The target is small ribosomal subunit protein bS20 from the PVC group.

Target sequence: MAEEKSEKNKKTRRPSPLKRDIQDERRRLHNKQFRSRVRTTIRVLQEALQASDKAKHTEMLSELFSLMDKGVKTGVFKQNKADRTKSRFAKTA

Starting nanobody, numbered sequentially along the chain: QVQLVESGGGSVQAGGSLRLSCAASGQTDDIITMGWFRQAPGKEREGVAALITIGEVTYYADSVKGRFTVSLDNAKNTVYLQMNSLKPEDTALYYCAAVENYVKNIFSASNYAYWGQGTQVTVSA

Folding the sequences together gives this model.
């Protein structure tokens, strides 16, 4: 059992990642796409703040809060980080 | 309470590259905005690059756009400034700064609460 790694490689003809490796890859891609969404939302939020566009700022702040909650649910953010981020961004508005 | 320690400064010929590091310690989870500032002798301290830690949204002064890149390694609580195509005009003492808030003017030094002691960058003609 401990030496199976060499024997498994000899007996397997499919050069595919292990099932766990495939799941890890999907998680990394999903997290990357999610973080990109967060980044875009923050960039638009900053632009609205600089332009003094309160309606757009409020809209994008609501979107950011939704993304923070989703990030906690999916494990992208720790709860404390998300809560502090929401509190800090709300005060700037 | 947050402490910042810069490193990576030095002397380089014009056209060269340097990477600065800013290691953060303490209550780093509270930090929302981090920035790089520089001060040449006889000049005002000026903002160079900054990022918002959530999402790693980056901002650059016009004088360094295309040449400098700021990035964050959350695992190491370290912010980097990659400086390429360096010019003698980039010669300055470079400071890392941080604050617990999202700020409207990201290049205003007065908006930052925590500061490192600085690392010298010298670019020879």

All structures and binding effects described here are predicted by computer, not measured in a laboratory.

Round 1: what do the binder swaps D29→Y and G55→D do? D29 in CDR1 grazes the target's K81 and R84, and G55 in CDR2 grazes its R39.

Result: Predicted affinity falls sharply, and the starting design remains the baseline. No reliable binding pose emerges. Position 55 may have little room for a side chain, though either swap could be responsible.

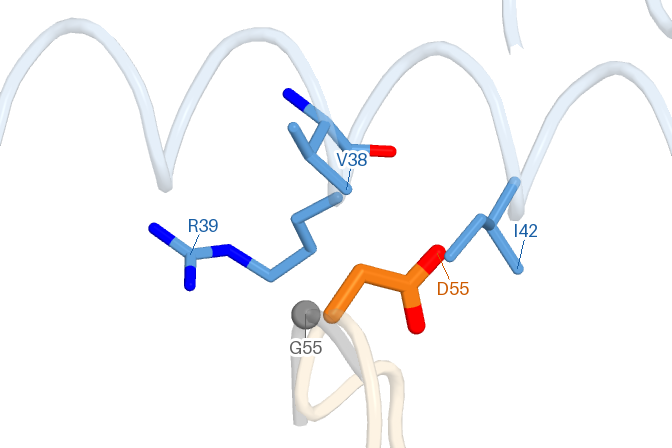
G55→D overlaid on the earlier pose near target V38, R39 and I42, with old side chains gray, new ones orange and target residues blue. Each close-up shows one of several predicted models, with close polar atoms joined by dashes; the description keeps to bonds found in a majority of the models.

Round 2: what about N105→Y and I106→L in CDR3? Neither original residue makes steady contact with the target.

Result: Predicted affinity rises, and both swaps enter the baseline. L106 packs against the target's Q46, Y105 brushes its Q50, and the binder's K104 gains a backbone hydrogen bond to Q50. The pair probably seats the loop more closely against this helix.

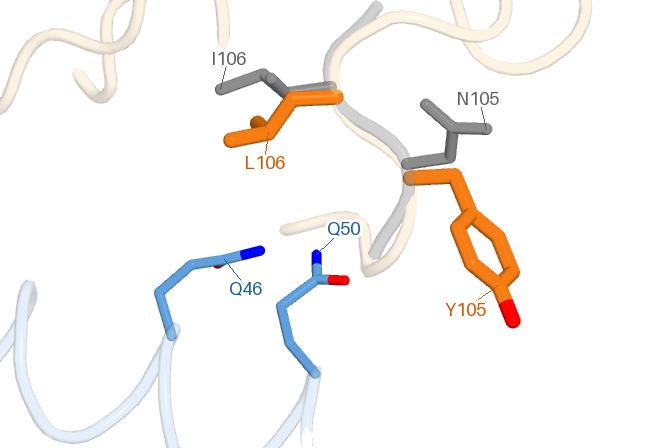
I106→L and N105→Y with target Q46 and Q50.

Round 3: how do T53→Y and K104→H fare? The binder's T53 skims the target's K81, while K104 packs against target L49 and Q50 and makes backbone hydrogen bonds to Q46 and Q50.

Result: Predicted affinity falls, so neither is kept. H104 loses both Q50 contacts, and Y53 finds no steady partner. Binder E100's packing on target R88 and binder V103's backbone bond to Q46 also disappear. A histidine ring may follow the helix less well than flexible lysine.

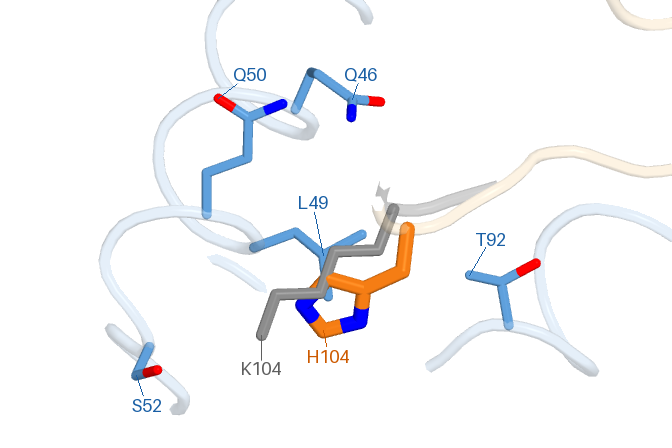
K104→H with target Q46, L49, Q50, S52 and T92.

Round 4: what happens with K104→R and L106→F? The lysine lies against the target's Q46, L49 and Q50, and the leucine against its Q46.

Result: The baseline stands, because predicted affinity falls. R104 keeps the backbone bonds and adds a hydrogen bond to target L49's backbone, though it no longer packs on Q50. F106 still meets Q46, and binder Y102 gains a backbone bond to target T92. These contacts do not readily explain the decline.

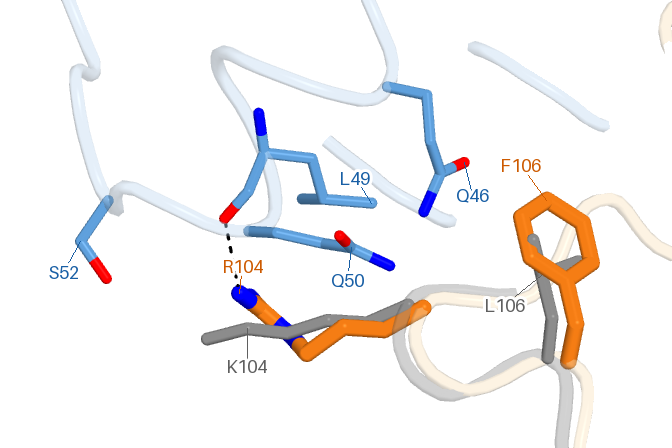
K104→R and L106→F with target Q46, L49, Q50 and S52.

Round 5: what follows from K104→A and Y105→V? Binder K104 spans the target's Q46, L49 and Q50, while Y105 only brushes Q50.

Result: Predicted affinity falls here too, and both swaps are dropped. A104 retains L49 packing and the backbone bond to Q50, but loses the Q46 bond and Q50 packing. V105 has no steady contact. The shorter side chains probably cover too little of the helix.

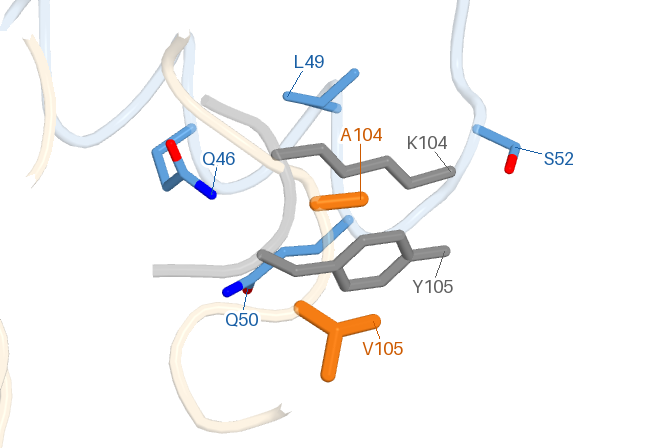
K104→A and Y105→V with target Q46, L49, Q50 and S52.

Round 6: what is the effect of E100→Y with Y105→A? In CDR3, E100 packs on the target's R88 and Y105 lightly touches its Q50.

Result: Predicted affinity holds about level, and the baseline is unchanged. Y100 also packs on R88, while A105 loses touch with the target. Binder I54's contact with target F89 and binder V103's bond to Q46 lapse. Neither original side chain seems essential, although opposing effects could cancel.

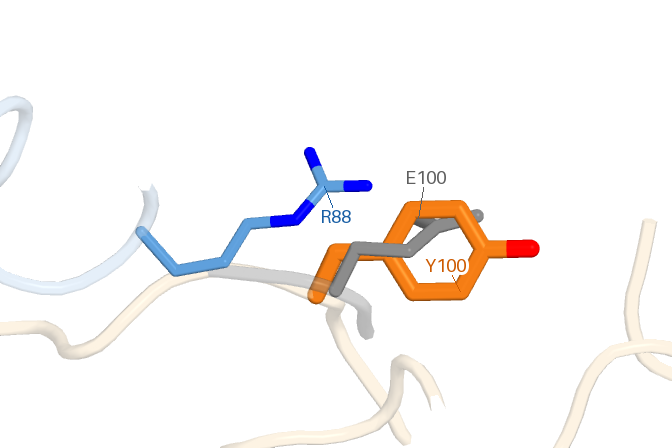
E100→Y with target R88.

Round 7: how does the binder take D30→M and V57→L? D30 forms a salt bridge with the target's R84, and V57 rests against its R39, I42 and R43.

Result: A steep fall in predicted affinity rules the pair out. Uncharged M30 cannot form the salt bridge and only grazes target R88. L57 keeps valine's partners, but neighboring binder T58 loses its backbone bond to R43. Lost charge pairing is a likely cause, and leucine's extra bulk may contribute.

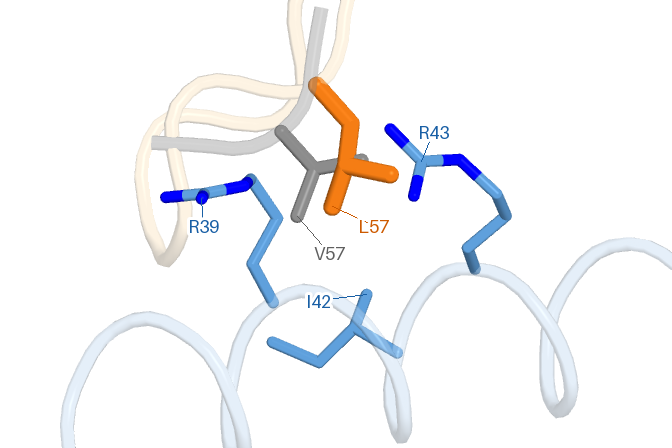
V57→L with target R39, I42 and R43.

Round 8: what comes of I52→L and K104→F? Binder I52 packs on the target's I42, and K104 on its L49 and Q50, with backbone bonds to Q46 and Q50.

Result: Predicted affinity falls a long way, leaving the baseline in place. The model finds no dependable pose. Altered branching at 52 or a rigid ring at 104 could spoil the fit.

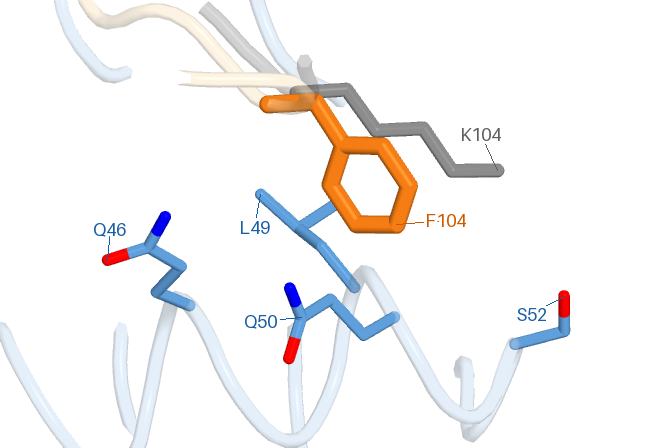
K104→F with target Q46, L49, Q50 and S52.

Round 9: what do I32→T and I54→L bring? Binder I32 packs on the target's R88 and F89, and I54 sits among its I42, M68, F77, T85 and F89.

Result: Predicted affinity rises, making this the new baseline. T32 keeps the same partners. L54 gives up T85 but adds target V38 and L64, and binder D30 now packs on R88. Leucine's shape plausibly suits this hydrophobic pocket better, though the threonine may share the credit.

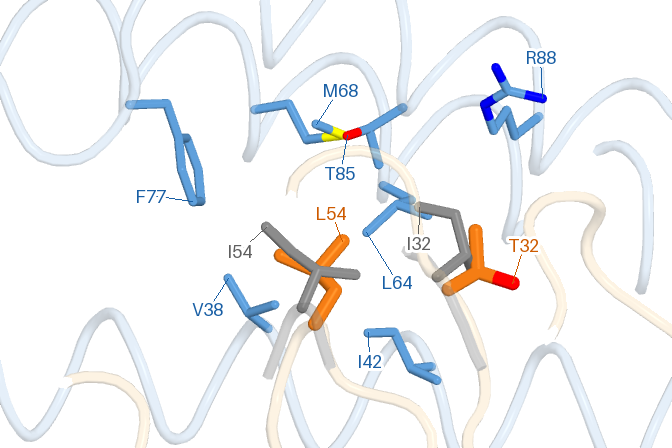
I54→L and I32→T with target V38, I42, L64, M68, F77, T85 and R88.

Round 10: what about L54→W and V103→W? Binder L54 occupies the pocket of target V38, I42, L64, M68, F77 and F89, while V103 skims target Q46, L49 and A93.

Result: Both are discarded as predicted affinity falls heavily. No convincing pose is found. Tryptophan may overfill the pocket, crowd CDR3, or do both.

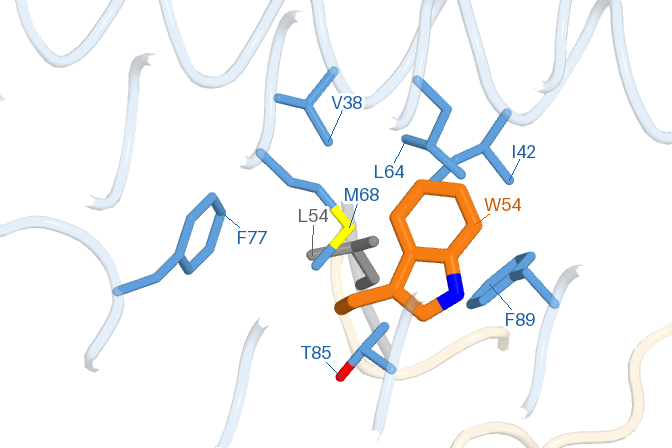
L54→W overlaid on the earlier pose with target V38, I42, L64, M68, F77, T85 and F89.

Round 11: how do G55→E and Y102→S play out? Binder G55 makes a backbone hydrogen bond to the target's R39. Y102 packs on target L45, L49 and F89 and hydrogen-bonds to Q46 and, backbone to backbone, A93.

Result: Predicted affinity falls sharply, and the baseline stays. The binder shifts, with E55 meeting target I42, T85 and F89 and forming a salt bridge with R88. S102 has no steady contact, and binder D30 loses its salt bridges to R84 and R88. The new contacts apparently cannot make up for the original arrangement.

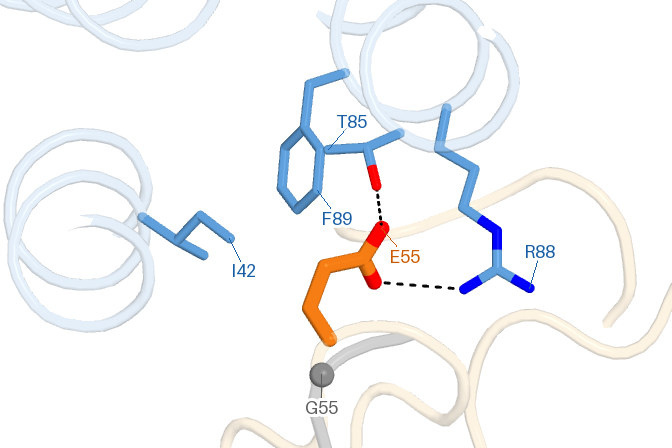
G55→E with target I42, T85, R88 and F89, the old binder overlaid on the new pose.

Round 12: what happens with I52→G and V57→A in CDR2? The isoleucine packs on the target's I42 and F89, and the valine on its R39, I42 and R43.

Result: Predicted affinity falls far below the baseline, and neither swap is retained. No trustworthy pose remains. Trimming both side chains probably strips away the hydrophobic cover around target I42.

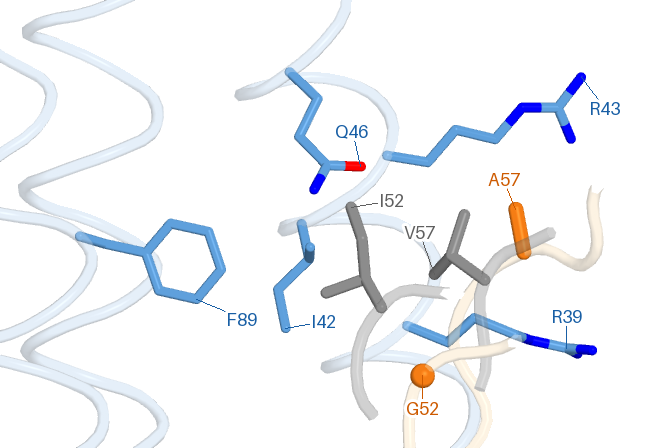
V57→A and I52→G with target R39, I42, R43, Q46 and F89.

Round 13: where do Y102→G and V103→I lead? Binder Y102 contacts the target's L45, Q46, L49, F89 and A93, while V103 only skims Q46, L49 and A93.

Result: Predicted affinity barely moves, so the baseline is kept. G102 makes no steady contact, but I103 packs on target Q46, L49, F89 and T92, with a backbone bond to Q46. Contacts also shift elsewhere, including binder D30's loss of R88. Isoleucine seems to take over much of tyrosine's job, which suggests losing the ring need not explain round 11.

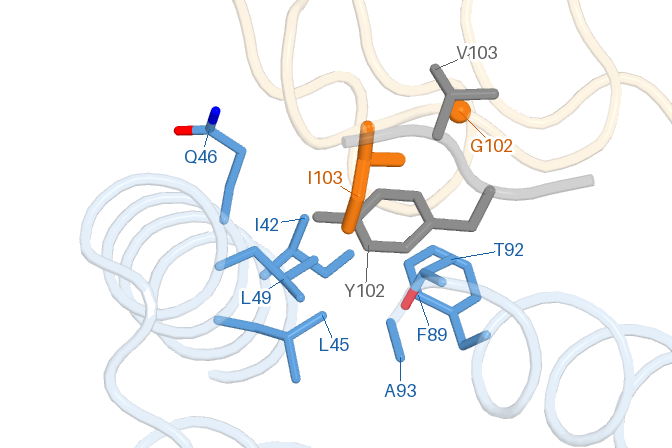
V103→I and Y102→G with target I42, L45, Q46, L49, F89, T92 and A93.

Round 14: what do D29→W and G55→L do? Binder D29 grazes the target's K81 and R84, and G55 has a backbone bond to its R39.

Result: The fall in predicted affinity is large, and the pair is set aside. W29 just brushes R84, and L55 packs on target R35 and V38 without the R39 bond. Binder I52 loses target I42, and D30 stops packing on R88. A side chain at 55 may displace CDR2, though that swap never comes alone.

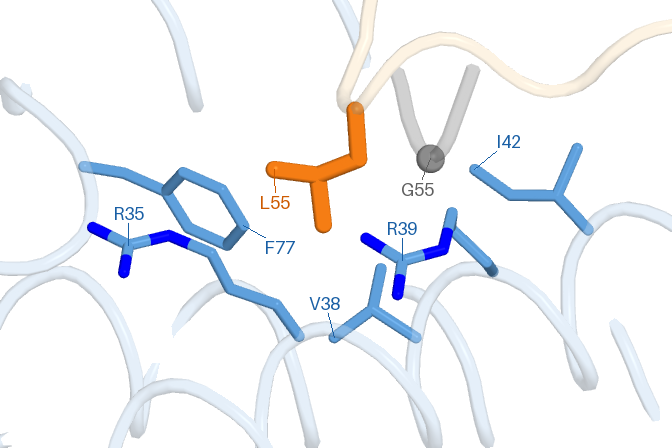
G55→L with target R35, V38, R39, I42 and F77.

Round 15: how about M34→L with E100→Y? Binder M34 has no steady target contact, and E100 packs on the target's R88.

Result: Predicted affinity rises, and both swaps join the baseline. L34 also stays clear of the target, and Y100 merely brushes R88, so the contacts do not explain the gain. Leucine might improve the nanobody's internal packing.

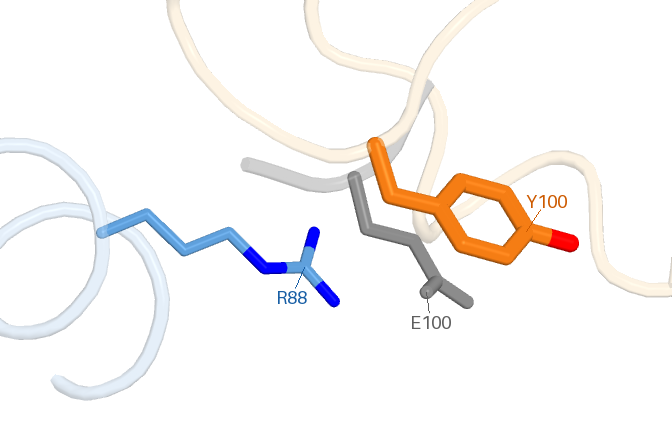
E100→Y with target R88.

Round 16: what follows from V99→I and Y100→E? Binder V99 has no steady target contact, and Y100 grazes the target's R88.

Result: Predicted affinity is essentially unchanged, and the baseline holds. I99 remains out of contact, and E100 likewise grazes R88. Together with round 6, this suggests position 100 matters little and points tentatively to M34→L for the previous gain.

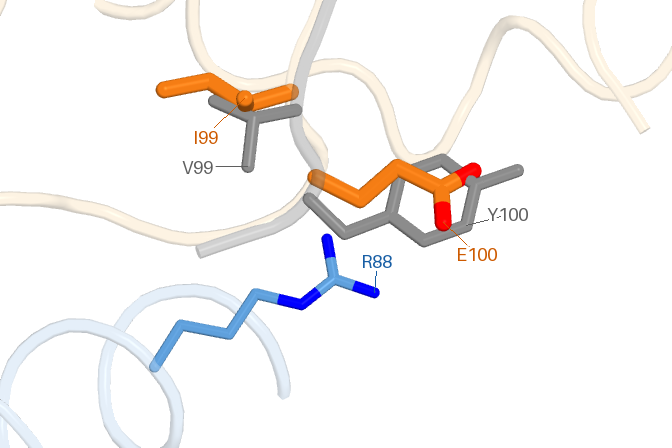
Y100→E and V99→I with target R88.

The best design is the one from round 15, carrying I32→T, M34→L, I54→L, E100→Y, N105→Y and I106→L. Its interface is confidently modelled, and its predicted affinity is far above the start's.

Final sequence: QVQLVESGGGSVQAGGSLRLSCAASGQTDDITTLGWFRQAPGKEREGVAALITLGEVTYYADSVKGRFTVSLDNAKNTVYLQMNSLKPEDTALYYCAAVYNYVKYLFSASNYAYWGQGTQVTVSA

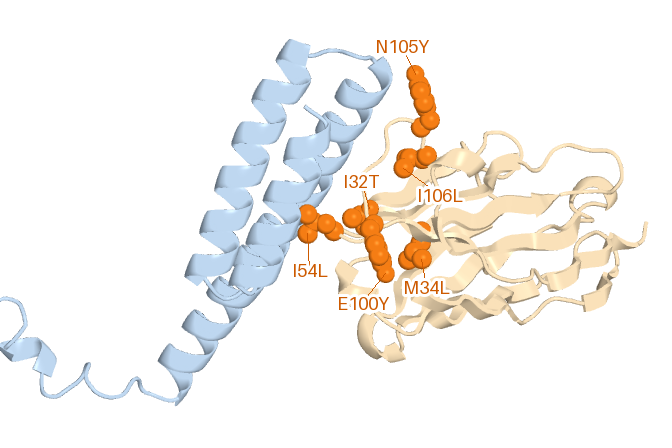
The final complex, target pale blue and binder pale orange, with side chains that differ from the start as orange spheres.

What does this target want from a binder? Since all swaps came in pairs, single-position preferences are inferences. The predictions favor a closely fitted hydrophobic CDR2: leucine at 54 in the pocket of target V38, I42, M68 and F77, I52 and V57 covering target I42, and glycine at 55 bonding to target R39. They also favor aspartate at 30, paired with the target's R84 and R88.

In CDR3, they favor lysine at 104 along target Q46, L49 and Q50, leucine at 106 against Q46, and a sizable hydrophobic side chain at 102 or 103 reaching target F89. Binder positions 99, 100 and 105 look more forgiving. The changes to avoid, on these predictions, are adding a side chain at 55, removing the charge at 30, replacing K104, shrinking 52 and 57 together, and placing tryptophans at 54 and 103.